Redesigning a minibinder against an OB-fold protein

A phenylalanine on an exposed β-strand marked the middle of the binding site on the target, a Zn-ribbon domain-containing OB-fold protein from a Dehalococcoidia bacterium. All structures and outcomes described here were computed and remain untested by experiment.

Target sequence: MTAEQKKEEQPEFIQFRYPREVPYEHALGYQSKFANALKQGRIIATKCPVCGRCTIPPRIVCPFHHVKQTEWVDQGQRGRLISAFKINFPMFNSRTGELQNWENPIIAVELEGGARMDGWCAETDPSKLKTGMLLEAVWRPEEERQGRADDILHWKPVEE

Starting binder, 64 residues: HEIRVELEFPDGRSAEIVVDSLEELERQIRRFLDEEFNVYVFDEDGRRRLLVTSSDGERWLFDD

Predicted complex (target, then binder):
């Protein structure tokens, strides 16, 4: 009788998932194309031919209709707020292993092209954030981009 | 189509959530696996009401 192998455990504290580069994810195709587009300041996604939904990360197979997604659609630079999440206590940064205060809310936006994407909001006060409000991507300088979602520094509210 | 929520944890930690649906709220709350917390929603007057506790279905009936 052998003890079960304990798999990796989550940290003792709540851990937010942030965009990060995984060294081996660039083995092929869809992720490399998405990463290269980010370096160029473009957000692209693949589209389901049945329902037209766009997905980020770009999927090869539609999660709803199980058909191949081969069309790439530019998602634009603006999105509408789906959710905002402001944490009022320190949480581990999984890249550093240290507790960190997170001043900016984490948000989810629906892009002009229909895909959904997470990011940071430039507005730190969640009482100023309304669902459906328009936000615009603010990019890191091109020379600092690494093909990751954090090539977008944050999203800022835009007046309509 | 806007739900404003506050999470409160037993040790005094808190988080503020704004979502466009109950489905999105459930998705956001589920990221706190194995945590105990209360979920408060805000009405139009800004008053806070307990909606649910984290993992106890009987707590969905909230307080008295």
């Amino acid at each position: 009788m052998t003890a079960e192998q304990k798999k990796e455990e989550q940290p003792e504290f709540i851990q937010f998932r942030y965009p990060r580069e995984v060294p081996y994810e660039h083995a092929l195709g869809y992720q490399s194309k998405f990463a290269n587009a980010l370096k160029q300041g473009r957000i692209i996604a693949t589209k389901c031919p049945v329902c037209g939904r766009c997905t980020i990360p770009p999927r090869i197979v539609c999660p709803f209709h199980h058909v191949k997604q081969t069309e790439w659609v530019d998602q634009g630079q603006r999105g509408r707020l789906i959710s905002a999440f402001k944490i009022n206590f320190p949480m581990f940064n999984s890249r550093t292993g240290e507790l960190q205060n997170w001043e900016n809310p984490i948000i989810a936006v629906e892009l002009e092209g229909g895909a959904r994407m997470d990011g940071w909001c430039a507005e730190t006060d969640p009482s100023k954030l309304k669902t459906g409000m328009l936000l615009e991507a603010v990019w890191r300088p091109e020379e600092e981009r690494q093909g990751r979602a954090d090539d977008i520094l944050h999203w800022k509210p835009v007046e309509e | 189509h806007e739900i404003r929520v506050e999470l409160e944890f037993p040790d005094g930690r808190s988080a503020e959530i704004v979502v466009d649906s109950l489905e999105e709220l459930e998705r956001q709350i589920r990221r706190f696996l194995d945590e105990e917390f209360n979920v408060y929603v805000f009405d139009e007057d800004g008053r806070r009401r307990l909606l649910v506790t984290s993992s106890d279905g009987e707590r969905w009936l909230f307080d008295d």

The binder's second strand paired with the target's strand around that phenylalanine, Phe85, which was covered by binder Ala15, Ile17, Gln28, Arg31 and Phe32. Each mutant was compared with the parent, the best design up to that point.

The mutant R4M, L7M, F32I was predicted to bind far more weakly. No reliable complex emerged. In the parent, Arg4 hydrogen-bonded to the backbone of target Pro126 and Leu129, which methionine's side chain cannot do. Leu7 only grazed target Phe85, but Phe32 offered it a broad aromatic surface.

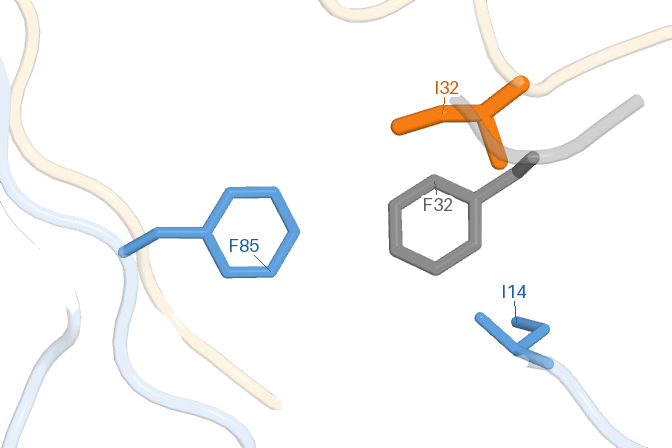
F32I overlaid on the parent's pose near target Ile14 and Phe85, with the old side chain gray, the new one orange and target residues blue. Throughout, dashed lines are the polar contacts of just the one model drawn; the description keeps to bonds found in a majority of the models.

For predicted binding, L7I with F32T was strongly detrimental. Again the pose was uncertain. Both replacements introduced β-branched residues, and small, polar threonine seemed a poor substitute for a ring lying against target Phe85.

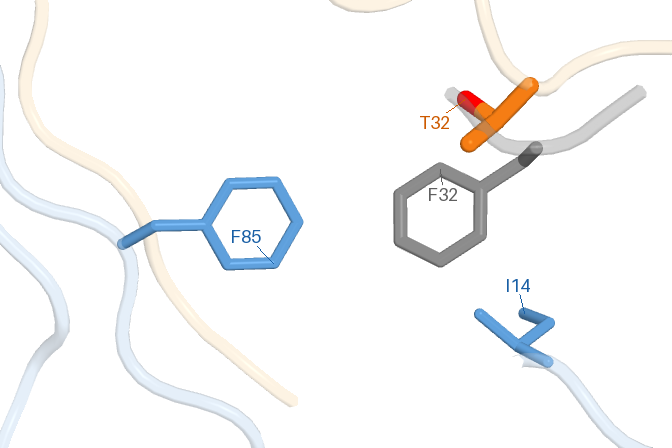
F32T overlaid on the parent's pose near target Ile14 and Phe85.

The S14V and V19N replacements greatly hurt modelled binding. No dependable pose was found. Valine lacked the hydroxyl with which Ser14 had bonded to target Asn88, while asparagine put a polar group where Val19 had brushed target Ile82, Ser83 and Thr131.

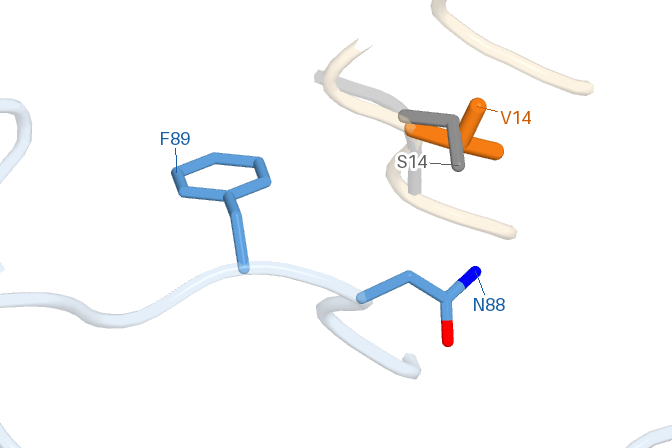
S14V overlaid on the parent's pose beside target Asn88 and Phe89.

With F42V and D64Q, predicted affinity increased, and this mutant became the parent. Neither position made lasting contact with the target before or after, so direct contacts did not explain the gain.

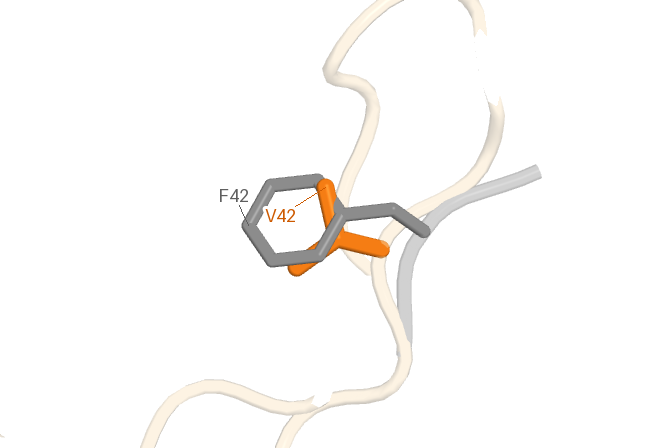
F42V, with no target residue close enough to be drawn.

With E2D, R4V and F32W in place, the binder was expected to bind much worse. It could not be placed reliably. Aspartate shortened the reach of Glu2, which had bonded to the backbone of target Thr131, and valine removed Arg4's hydrogen-bond donors. Tryptophan may have been too bulky where this parent's Phe32 nestled against target Phe85, Phe89 and Met91.

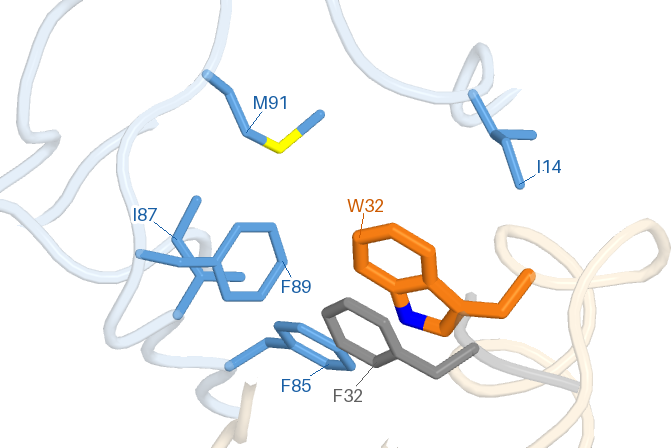
F32W with target Ile14, Phe85, Ile87, Phe89 and Met91.

Together, S14N, I17P and Q28L severely destabilized the modelled complex. Its geometry was left unresolved. Proline, lacking a backbone NH, probably disturbed the pairing strand where Ile17 had rested on target Phe85. Leucine could not reproduce Gln28's hydrogen bond to target Ser83, and asparagine altered the group facing target Asn88.

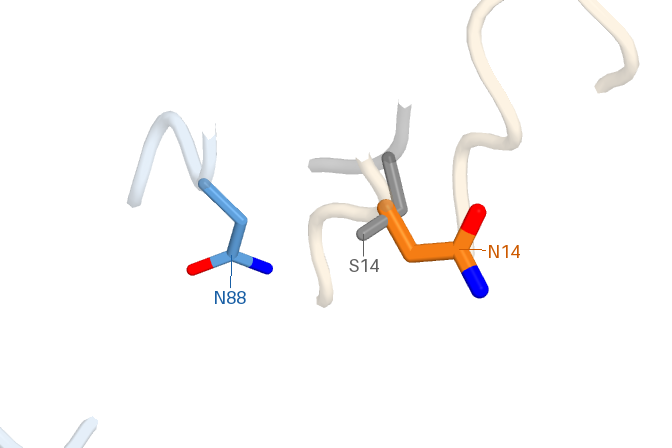
S14N overlaid on the parent's pose beside target Asn88.

The mutant R4Y, R13K was predicted to bind far less tightly. Lys13 lay against target Phe89 as arginine had. Tyr4 bonded to target Lys130 but gave up the backbone bonds to Pro126 and Leu129, which were probably worth more than relief from the like charges of binder Arg4 and target Lys130.

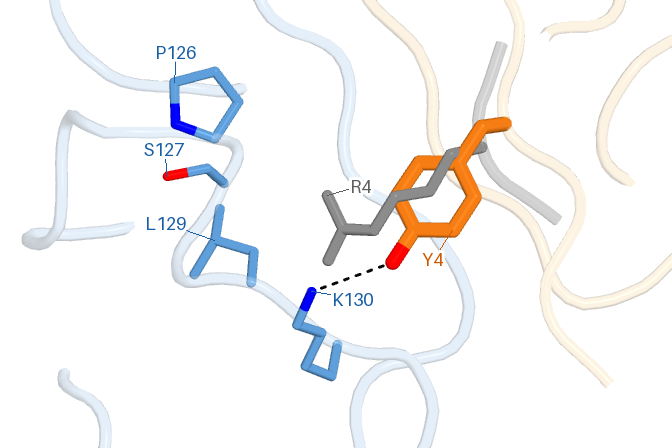
R4Y with target Pro126, Ser127, Leu129 and Lys130.

The combination H1N, D20F, Q28T was highly detrimental to computed binding. It gave no trustworthy pose. His1 had bonded through its backbone to target Thr131, and Asp20 to target Ile82. A large ring may have fitted that corner poorly, while threonine was probably too short for Gln28's reach to target Ser83.

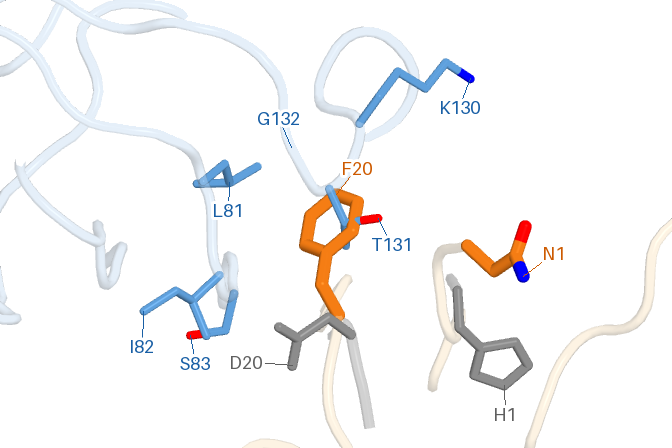
D20F and H1N overlaid on the parent's pose near target Ile82, Ser83, Lys130 and Thr131.

The replacements E2K, E16D and I17A hurt predicted binding. The binder shifted: Lys2 lost the hydrogen bond to target Thr131, as did His1, and Arg4 let go of target Pro126. Asp16 kept its bonds to target Lys86 and Asn88 but no longer touched Pro126. Ala17 still met target Phe85, with less nonpolar surface to offer.

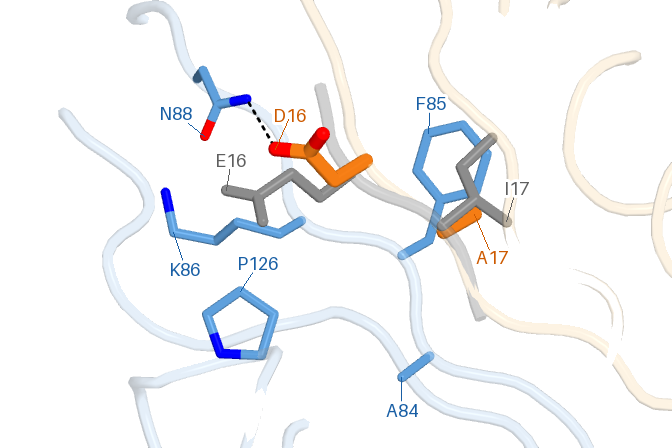
E16D and I17A with target Ala84, Phe85, Lys86, Asn88 and Pro126.

For V19Q, D20L and R31V, computed affinity fell sharply. No convincing complex formed. In the parent, Val19 lay against target Ser83, Asp20 against Ile82 and Thr131, and Arg31 along Phe85 and Ile106. Valine probably could not span the distance covered by arginine's long side chain.

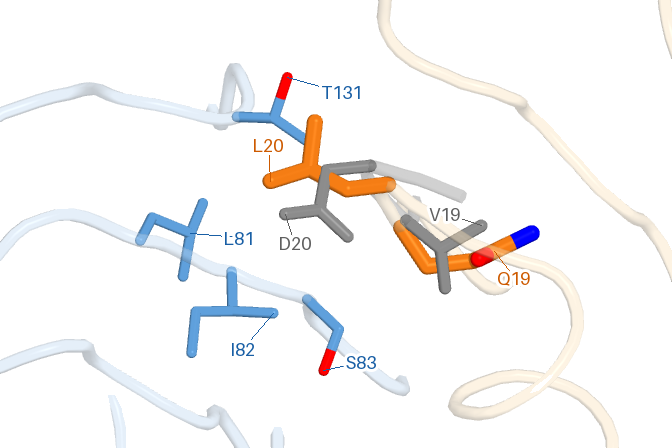
D20L and V19Q with target Leu81, Ile82, Ser83 and Thr131.

Carrying R13Y and D20I, the binder was expected to bind much worse. It adopted a different pose. Tyr13 still touched target Phe89, but Ile20 paired with the backbone of target Ala84 instead of Ile82, and packed against Ala84 and Pro126. A hydrophobic residue here may have disfavored the original strand alignment.

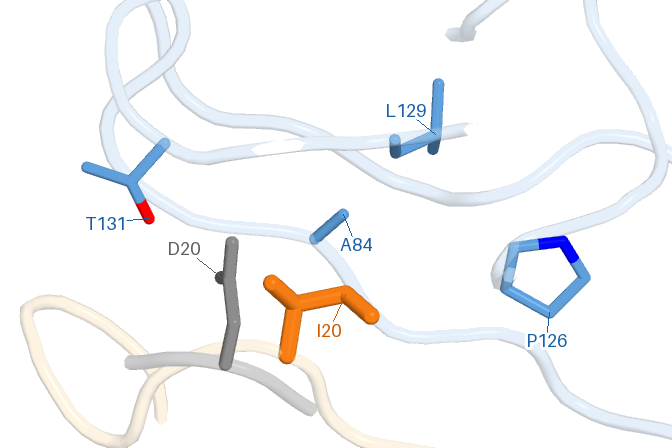
D20I with target Ala84, Pro126, Leu129 and Thr131, the old binder overlaid on the new pose.

The set F9I, R13E, I17H greatly destabilized the predicted complex. Its pose could not be trusted. Phe9 and Arg13 had both leaned on target Phe89, and Ile17 on Phe85. Smaller or more polar side chains presumably covered these rings less well.

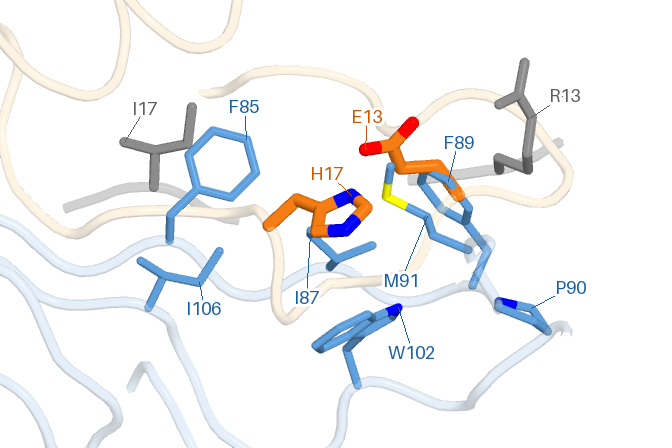
R13E and I17H overlaid on the parent's pose near target residues including Phe85, Ile87, Phe89 and Met91.

The mutant E2A, R4K, S14Q was predicted to bind far more weakly. Ala2 lost the hydrogen bond to target Thr131, and Gln14 kept only its backbone pairing with target Asn88. Lys4 made no lasting contact, suggesting that arginine's guanidinium group offered something that positive charge alone did not.

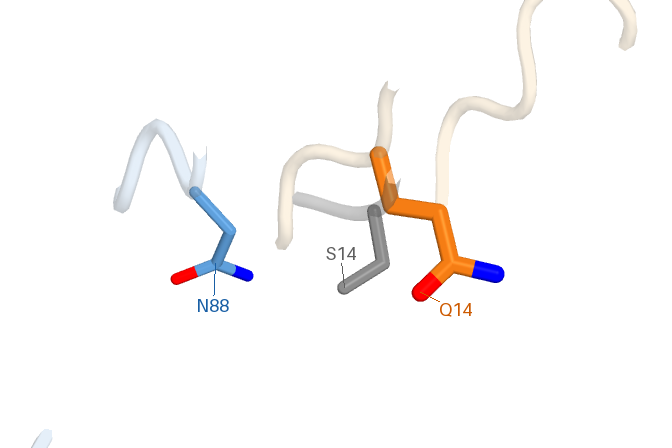
S14Q beside target Asn88.

For modelled binding, E16D, R27Y and E58R were jointly beneficial, and this mutant became the parent. Asp16 preserved glutamate's contacts with target Lys86, Asn88 and Pro126, while position 58 stayed clear of the target. Tyr27 gave up arginine's salt bridge to target Asp118 and merely grazed Arg116, but binder Glu24 gained a salt bridge to Arg116. Removing a nearby positive charge may have encouraged that pairing, although no replacement was tested alone.

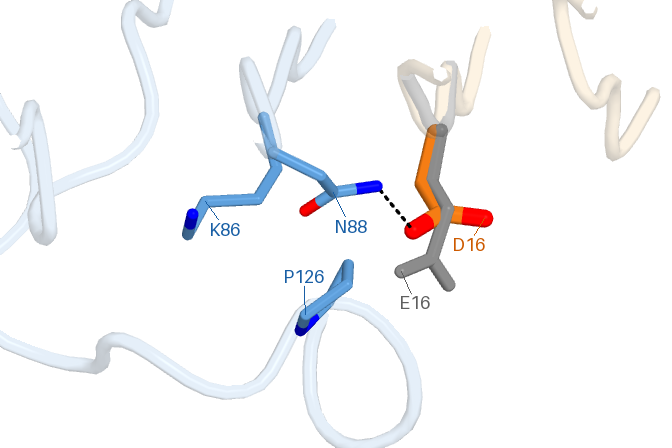
E16D with target Lys86, Asn88 and Pro126.

The Y27R and L61R replacements hurt predicted binding. Position 61 remained away from the interface. The restored Arg27 sat near target Arg116, making charge repulsion a plausible contributor.

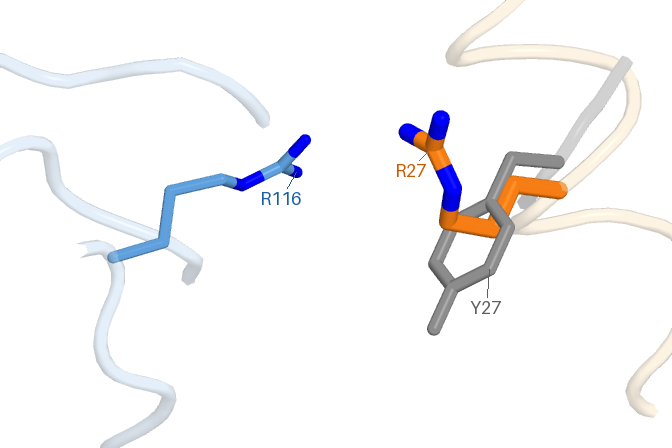
Y27R beside target Arg116.

With S14Y and V19F, modelled affinity decreased. Tyr14 kept the backbone pairing and rested on target Asn88, but lost serine's side-chain hydrogen bond. Phe19 touched the target as lightly as valine had, while neighboring Asp20 lost its hold on target Ile82, perhaps displaced by the added bulk.

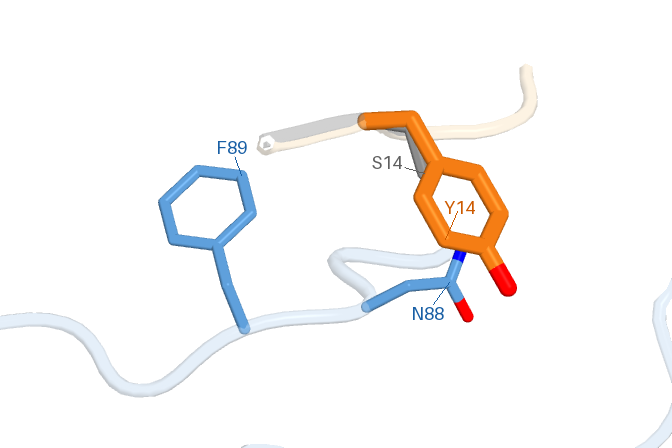
S14Y with target Asn88 and Phe89.

Given I17M, Y27R and E36A, the binder was expected to bind worse. Met17 still packed against target Phe85, and position 36 made no steady contact. Arg27 regained its salt bridge to target Asp118, but Glu24 lost its own to Arg116, so position 27 may have influenced which pair formed. Binder Gln28 and Phe32 also lost packing against target Phe85 and Met91, respectively.

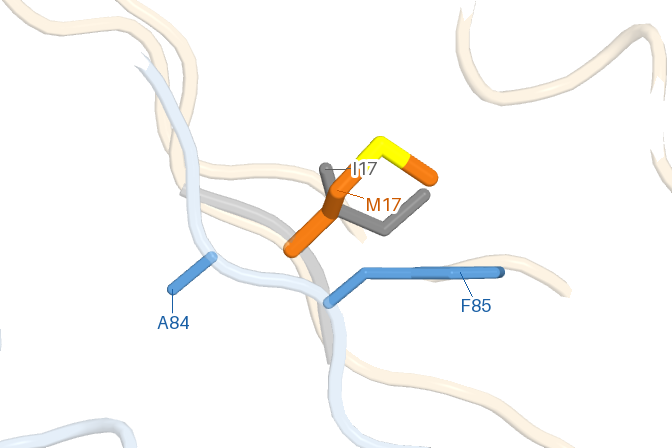
I17M with target Ala84 and Phe85.

The pair L7F and Q28H strongly destabilized the computed complex. Phe7 lost leucine's light touch on target Phe85. His28 still lay against that ring but no longer bonded to target Ser83. Binder Glu24 also left Ser83, and Phe9 left target Phe89, suggesting a wider loosening.

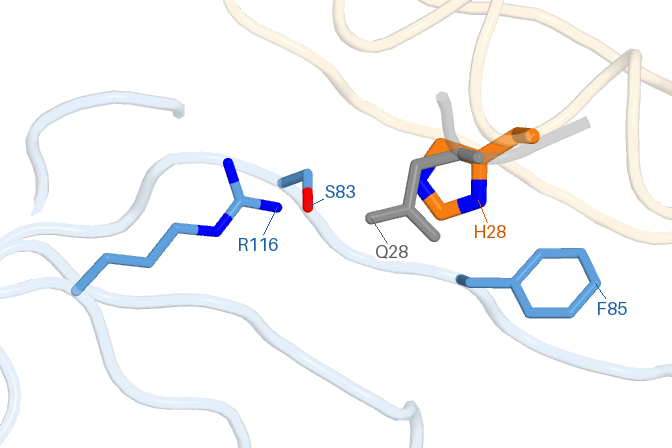
Q28H with target Ser83, Phe85 and Arg116.

The best design carried E16D, R27Y, F42V, E58R and D64Q. It was predicted to bind far better than the starting binder, with a confidently modelled interface.

Final sequence: HEIRVELEFPDGRSADIVVDSLEELEYQIRRFLDEEFNVYVVDEDGRRRLLVTSSDGRRWLFDQ

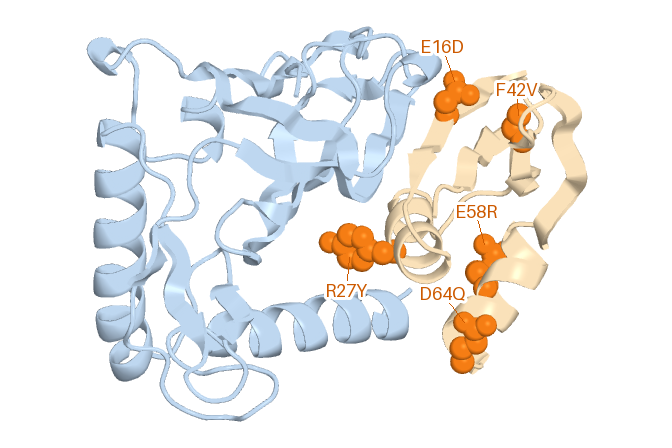
The final complex, with the target pale blue, the binder pale orange and side chains that differ from the start as orange spheres.

The predictions favored a binder strand paired with target Ile82, Ala84, Lys86 and Asn88, through binder Asp20, Val18, Asp16 and Ser14. Target Phe85 was best covered by nonpolar surface from Ala15, Ile17, Phe32 and the long side chains of Gln28 and Arg31, with Phe9 and Arg13 against target Phe89. Polar groups secured the edges: small Ser14 and acidic Asp16 at target Asn88, Gln28 at Ser83, Glu2 at Thr131, Arg4 at the backbone of Pro126 and Leu129, and Glu24 at Arg116, with uncharged Tyr27 nearby.

Because replacements always came in groups, the warnings for individual positions remained inferences. The predictions argued against proline in the pairing strand, hydrophobic residues at binder position 20, a return to arginine at 27, and the substitutes tried for Arg4, Ser14, Ile17, Gln28 and Phe32. They favored keeping this central interface and varying its periphery.